# Mutating a minibinder against a VapC family toxin

The target is a bacterial VapC family toxin from a type II toxin-antitoxin system, possibly a single domain of it.

Target sequence: MVEFLRDSADTAKALKTIKPENLAISAVTRMELLVGAWNNAEIRKIEKSLDAIQEIAISEDISAKAIDLIRKYAKSHGLKIPDAIIAATAMDQSVELFTYNVRDFKFIKGLNLYSV

Starting minibinder, 66 residues: QSAFEQYPDQVEKIIESLIEILEENEEFDEESALAALGGGALALLRLFLAMELFVYRKGKKARKKQ

In silico complex, binder last:
């Protein structure tokens, strides 16, 4: 019943071991969070929560990698455009991706998922 | 001292409270239980569940001198 909540709690514990200056988000992730907000008060809370976290822009190289991932995985695994850009960013930057939605990314070869 | 430094502890407390509500109230779905926690908790948990983060390895020199 609450297994996904326990997994989420373990994920939050792992986040405690990582200093905010060692974290970043994609511009895509920021946009998705802001689009999902109900009102300007929620936007302010989201922006405040992200104030210490770097943002990685979508470069030409990231765009090219994301197109390649869509070519490889859109039909076979249902890879969606936001996730392709996020995965391409992690691969371009040679960093690990921390996500609650592991099944949306685990099939991508060359992508390293952060685990405890 | 950013708000994000408190975020993991806040998220843990929110998740623990949510589990307690769901275990005590079999009729609540997750959305209703989250609404019972209040708007601030809702916003933080949404951020957590939708967030994709890039993690720099501690062995990398990501730190700037400044």
């Amino acid at each position: 019943m609450v297994e996904f909540l326990r997994d989420s709690a373990d994920t939050a514990k792992a986040l405690k071991t990582i200093k905010p200056e060692n974290l970043a988000i994609s511009a895509v992730t920021r946009m998705e969070l802001l689009v999902g907000a109900w009102n300007n008060a929620e936007i302010r809370k989201i922006e405040k929560s992200l104030d210490a976290i770097q943002e990685i822009a979508i470069s030409e190289d990231i765009s090219a990698k994301a197109i390649d991932l869509i070519r490889k995985y859109a039909k076979s695994h249902g890879l969606k455009i936001p996730d392709a850009i996020i995965a391409a960013t992690a691969m371009d930057q040679s960093v690990e991706l921390f996500t609650y939605n592991v099944r949306d990314f685990k099939f991508i070869k060359g992508l390293n998922l952060y685990s405890v | 001292q950013s708000a994000f430094e408190q975020y993991p502890d806040q998220v843990e407390k929110i998740i623990e409270s949510l589990i307690e509500i769901l275990e005590e109230n079999e009729e609540f779905d997750e959305e209703s239980a989250l609404a019972a926690l209040g708007g601030g908790a809702l916003a933080l948990l949404r951020l957590f569940l939708a967030m994709e983060l890039f993690v720099y390895r501690k062995g990398k020199k990501a730190r700037k001198k400044q």

The site on the target includes helical stretches at V2–K16, T29–G36, E42–D51 and D83–Q93, strands at L23–S26 and E96–F98, and loop residues such as W38, Y100 and Y114. The starting binder has no reliably predicted position on it. All structures and binding outcomes here are computed, and none is measured. Each mutant is compared with the parent sequence, meaning the best design so far.

## Y56F

When Y56F is applied, predicted binding stays about the same. The mutation removes a hydroxyl from an aromatic residue in a binder loop. Neither version docks convincingly, so there are no contacts to compare, and the parent sequence stays.

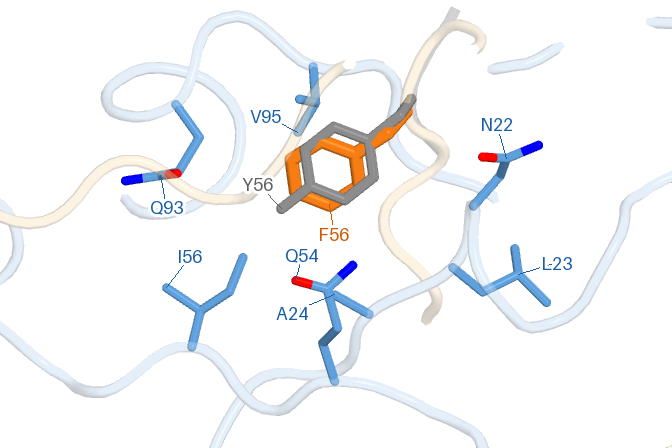
Y56F near target N22, A24 and V95, with the old side chain gray, the new one orange and target residues blue, as in all close-ups. The close-ups each come from a single predicted structure, whose polar contacts are dashed; the text goes by what most predictions agree on, which may be fewer bonds.

## F54Q

F54Q is likely a setback, and it is dropped. A polar amide replaces a hydrophobic ring on the binder's strand. Losing nonpolar surface may be the cost, but both placements are too uncertain to show it.

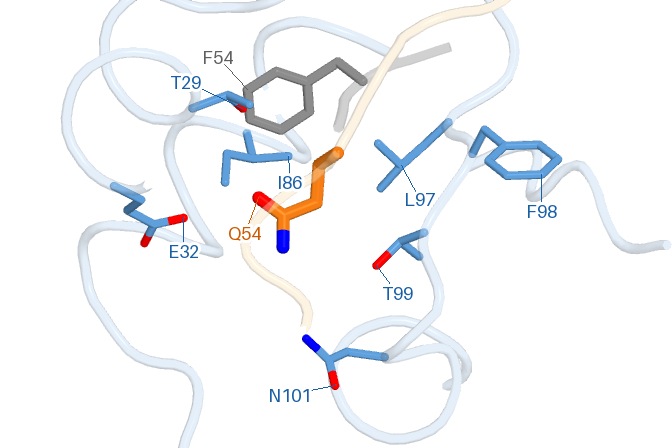
F54Q, with the old binder laid onto the new pose, near target T29, I86, L97 and F98.

## E5Q/L49F

The likely effect of E5Q/L49F is that binding gets neither stronger nor weaker. Removing a charge from the binder's first helix and adding a ring to its third leaves the docking unresolved. Neither mutation is kept.

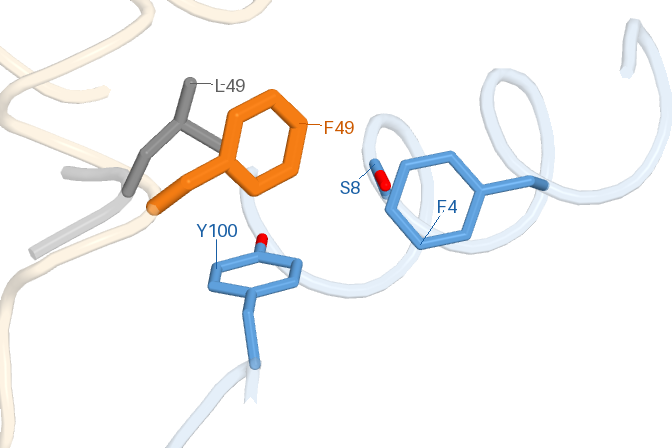
L49F beside target F4, S8 and Y100.

## L49F/V55I/Y56F

Relative to the parent sequence, L49F/V55I/Y56F is likely neutral for binding. These changes to the binder's third helix, strand and following loop all add hydrophobic character, yet no dependable complex emerges. The parent sequence stands.

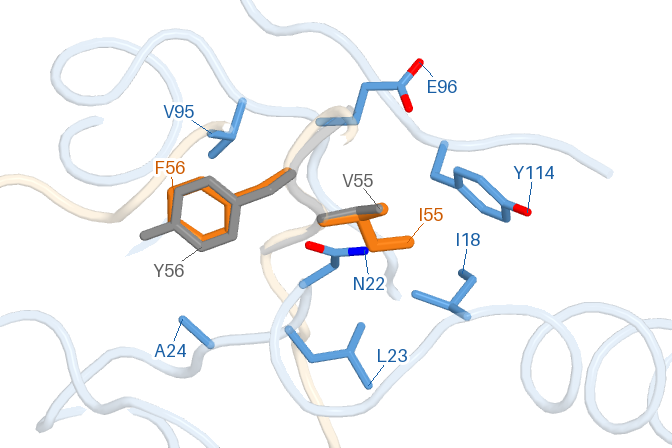
V55I and Y56F near target I18, N22, V95 and Y114.

## E5Q

For E5Q alone, predicted binding is essentially unchanged. Neutralizing this glutamate in the binder's first helix does not settle where the binder sits, and the mutation is set aside.

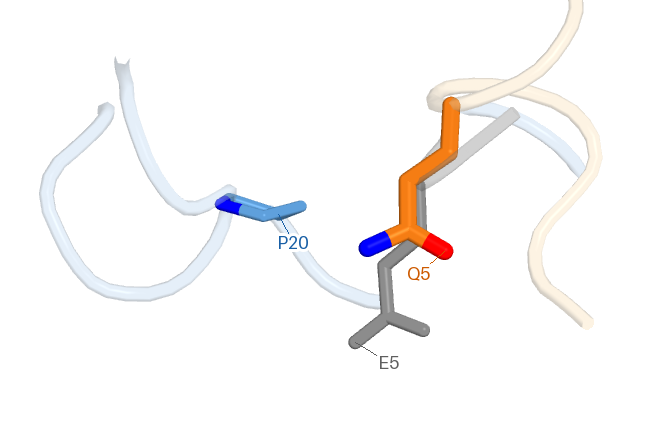
E5Q beside target P20.

## P8A/I15L/Y56F

When P8A/I15L/Y56F is applied, binding is predicted to strengthen greatly, and this mutant becomes the parent sequence. The binder now has a well-defined position. On its first helix, A8 rests against target K16, and L15 against target S8 and A9. Binder F56 forms a backbone hydrogen bond with target N22 and packs against target N22, A24 and V95.

Y56F made no evident difference alone, which suggests that one or both helix mutations are needed. Proline lacks the backbone NH that a helix uses for hydrogen bonding, and leucine suits helices better than isoleucine. A more regular helix is a plausible explanation, though neither change is isolated.

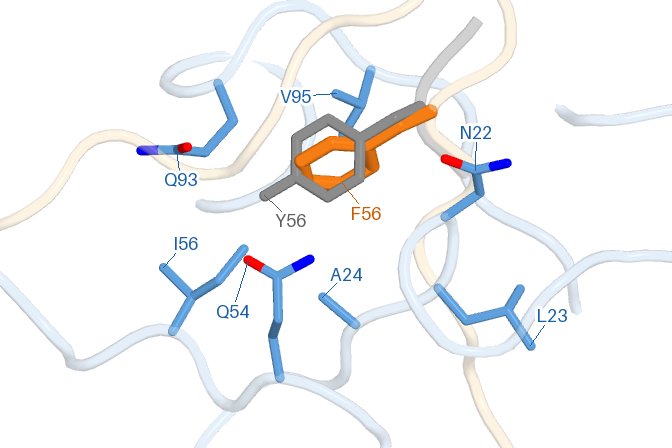
Y56F near target N22, A24, Q93 and V95.

## E52Y/F54I/R63Q

E52Y/F54I/R63Q is likely a major setback and is discarded. The defined docking is lost. In the parent sequence, binder E52 hydrogen bonds to target T29, although it lies near the like charges of target E32 and D83. Binder F54 fills a largely hydrophobic patch that includes target A24, I25, I56, I86, V95 and L97, and binder R63 forms a salt bridge with target D92. Disturbing any of the three could be responsible.

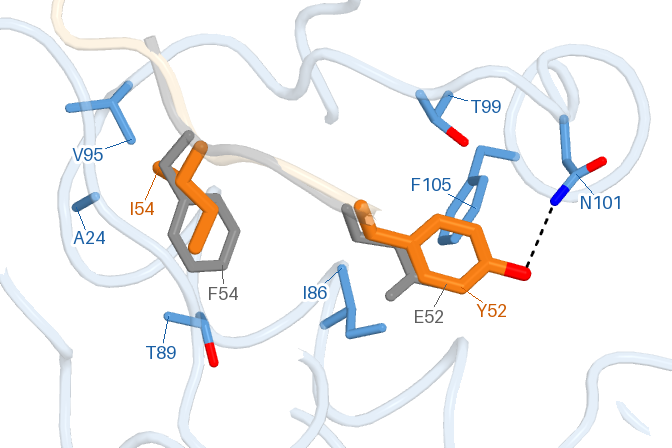
E52Y and F54I near target A24, I86, V95 and F105.

## F56Y/R57K

The likely effect of F56Y/R57K is little change in binding, so the parent sequence stays. In the binder's loop, Y56 keeps the contacts of F56 and adds a hydrogen bond to target Q93. K57 loses the salt bridge that R57 makes with target E96 and only grazes target N22. The gain and loss may cancel, or both may be minor.

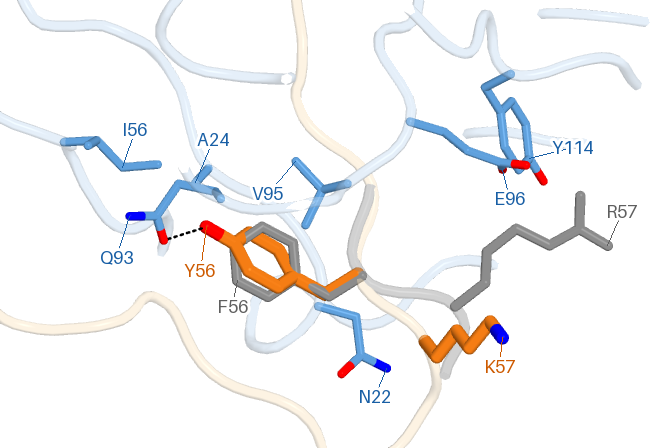
F56Y and R57K near target N22, Q93 and E96.

## L49F

Relative to the parent sequence, L49F is likely beneficial for binding, and it is carried forward. Leucine here on the binder's third helix touches only target Y100, whereas phenylalanine also reaches target F4 and S8. The larger ring probably fills the space between the target's aromatic residues better.

Elsewhere, binder F4, V11 and A43 gain contacts with target L15, A12 and E42 respectively, while binder F48 leaves target L15 and binder M51 leaves target L33. L49F brought no gain in the earlier combinations, perhaps because it helps only once the binder is seated.

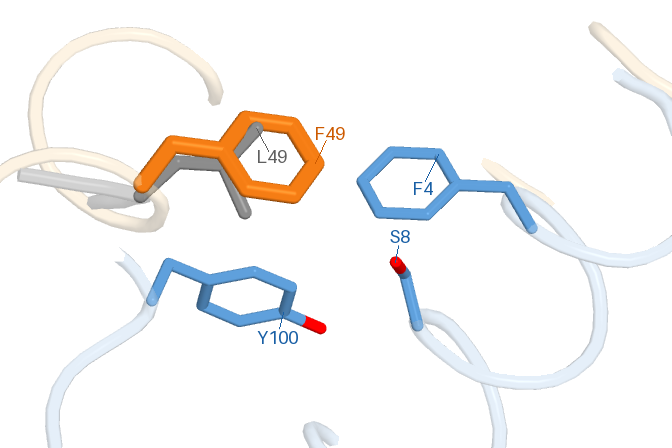
L49F beside target F4, S8 and Y100.

## V11I

For V11I, predicted binding deteriorates, and the mutation is dropped. Both side chains, on the binder's first helix, touch target A12, so the extra carbon finds no new partner. Binder F4 loses target L15, while binder F56 gains target I56. The added bulk may nudge the helix, but the contacts give no clear explanation.

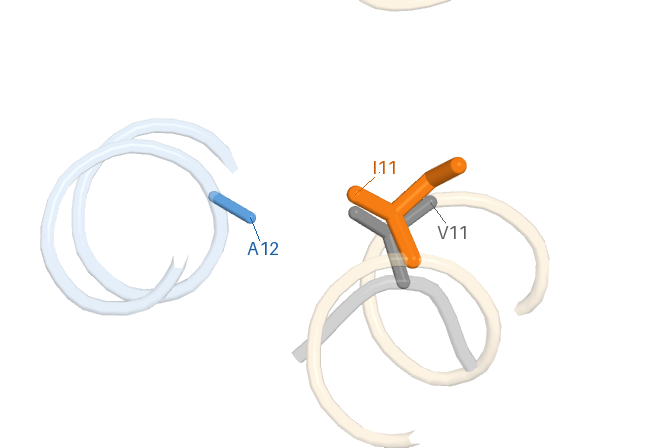
V11I beside target A12.

## L47I/F49L

When L47I/F49L is applied, binding is expected to weaken sharply, and the parent sequence is retained. On the binder's third helix, I47 keeps target I46 but trades hydrophobic target L33 for charged E42. Binder L49 retreats to target Y100 alone, and binder F48 shifts from target T11 to L15. Undoing L49F probably accounts for part of the loss, and the branched isoleucine may add to it.

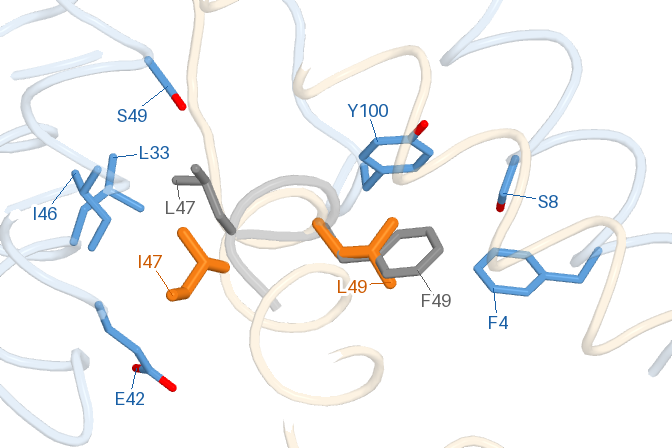
L47I and F49L near target F4, L33, I46 and Y100.

## I19F

I19F is likely a large setback and is not kept. On the binder's first helix, I19 nests against target V2, L5 and R6. Phenylalanine loses L5, and the nearby salt bridge from binder E23 to target R6 disappears. The ring seems too bulky for this meeting of two helices.

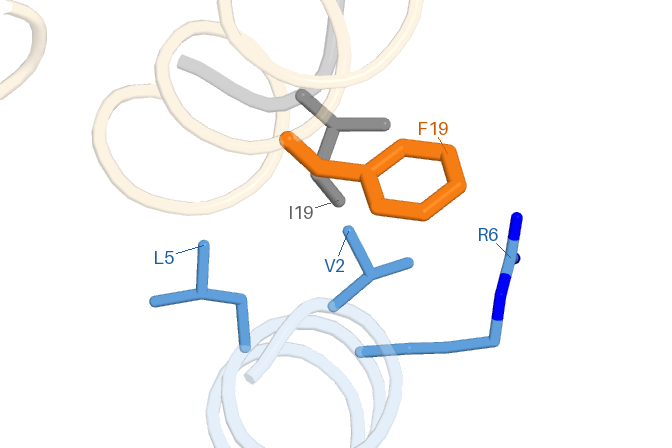
I19F beside target V2, L5 and R6.

## F48I

The likely effect of F48I is that binding gets much weaker, so F48 stays. Its ring projects from the binder's third helix against target T11, A12 and Y100. With isoleucine, the binder no longer docks reliably. A shorter, branched side chain presumably cannot span the gap between the target's helix and its Y100 loop.

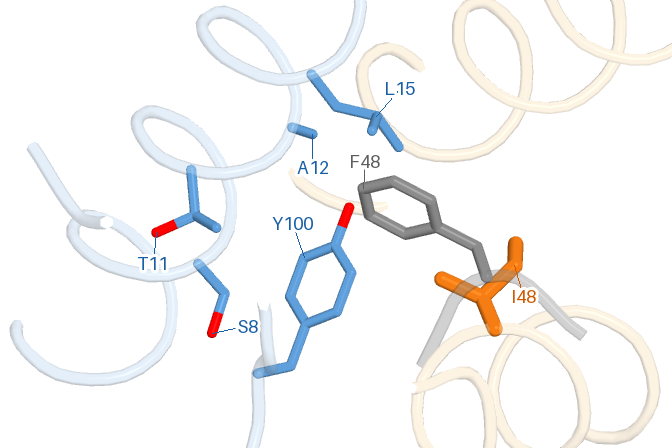
F48I near target T11, A12, L15 and Y100.

## Q1D/F54A

Relative to the parent sequence, Q1D/F54A is likely very detrimental to binding, and it is discarded. Binder Q1 only brushes target K16, and D1 has no lasting partner. Binder A54 keeps the backbone hydrogen bond and packing with target A24 but gives up the rest of the hydrophobic patch. The hydrogen bond from binder E52 to target T29 also goes. The emptied patch is the more probable cause, in line with F54Q, although Q1D is not tested separately.

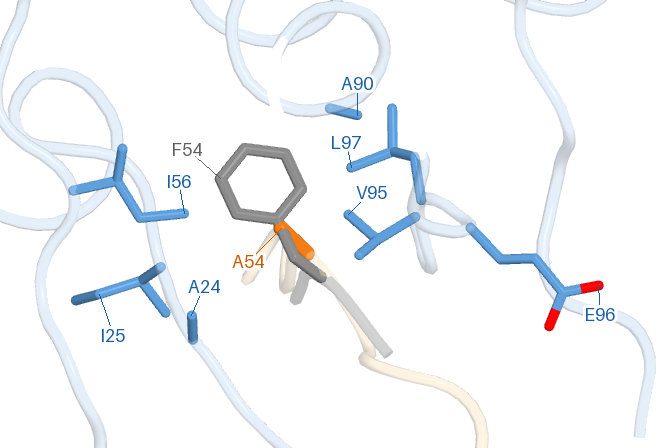
F54A near target A24, I25, I56, V95 and L97.

## V55I

For V55I, predicted binding improves, giving a new parent sequence. This binder strand residue keeps its backbone hydrogen bond with target E96 and its packing against target Y114, and now also reaches target I18. Isoleucine preserves the branching that suits a strand while adding hydrophobic reach. That apparently outweighs the loss of contacts from binder R63 to target Q93 and binder K65 to target S59.

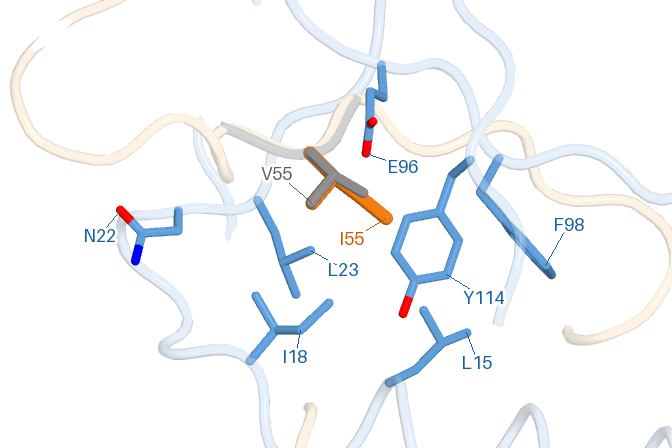
V55I near target I18, E96 and Y114.

## S2L/A8R/I19L

When S2L/A8R/I19L is applied, predicted binding weakens greatly, and the parent sequence stays. Binder L2 loses the contact S2 has with target P20, and binder L19 loses target V2. Binder R8 still touches target K16 and adds hydrogen bonds to the backbone of target L15 and I18.

The binder's first helix appears to shift: its F4, D9 and V11 lose target L15, K16 and A12, while its A3, F4 and E5 find new partners. The long arginine may displace it, but the three effects cannot be separated.

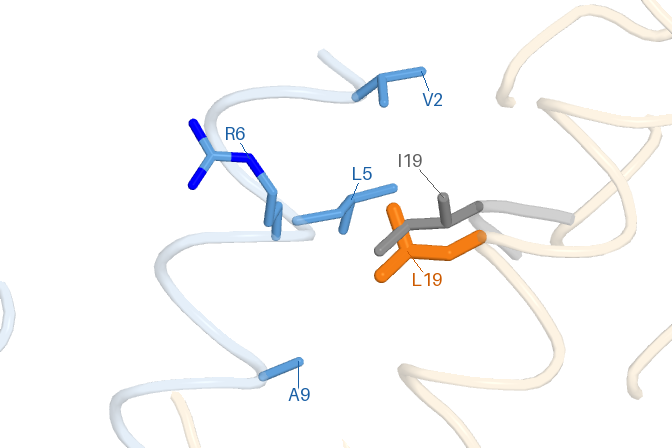
I19L near target V2, L5, R6 and A9.

## A3T/I19V

A3T/I19V is likely an improvement and is kept. On the binder's first helix, A3 only skims target K48, S49 and D51, whereas T3 hydrogen bonds to the backbone of target K48. Binder V19 retains target V2, L5 and R6, and binder E23 gains contact with target V2. The new hydrogen bond, a closer fit around the smaller valine, or both may explain the gain.

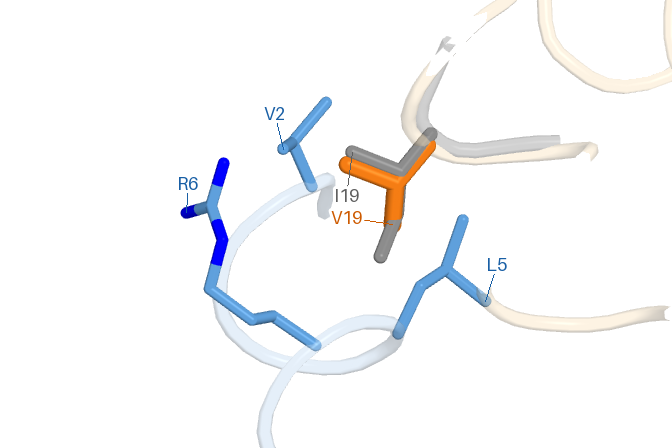
I19V beside target V2, L5 and R6.

## The final design

The A3T/I19V mutant is the best design overall, with a confidently modelled interface and far better predicted binding than the start. It carries A3T, P8A, I15L, I19V, L49F, V55I and Y56F.

Final sequence: QSTFEQYADQVEKILESLVEILEENEEFDEESALAALGGGALALLRLFFAMELFIFRKGKKARKKQ

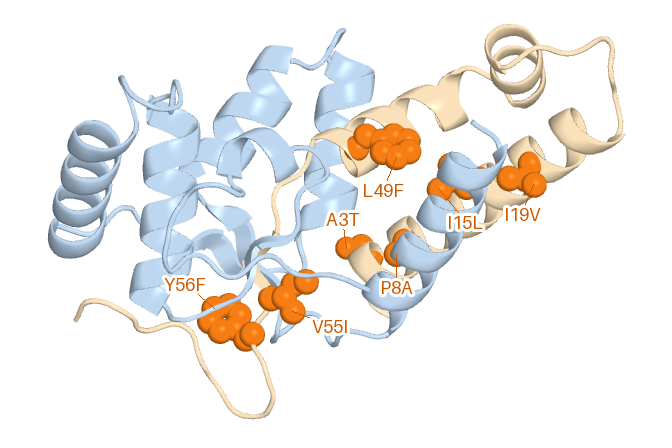
The whole final complex, with the target pale blue, the binder pale orange and side chains that differ from the start as orange spheres.

## What this target wants from a binder

The predictions favor a binder that lays two helices and a strand against the target. The strand region, binder L53–F56, forms backbone hydrogen bonds with target F98, A24, E96 and N22. It does best with phenylalanine at 54 to fill the hydrophobic patch and isoleucine at 55 to reach target I18. Either phenylalanine or tyrosine appears acceptable at 56.

On the binder's third helix, the predictions favor aromatic rings at 48 and 49, both against target Y100, with L47 beside target L33 and I46. On the first helix, they favor compact side chains at 8, 11 and 19 (alanine, valine and valine), along with L15 and a hydrogen-bonding T3. The support for A8, L15, T3 and V19 comes only from combined mutations. Salt bridges border this packing: binder D9 and E12 with target K16, binder E23 with target R6, binder R46 with target E42, and binder R57 with target E96.

The models argue against giving up the rings at binder 48, 49 or 54, against added bulk at 11 or 19, and probably against proline at 8. An extra hydrogen bond is not enough for a predicted gain when the same mutant loses other contacts.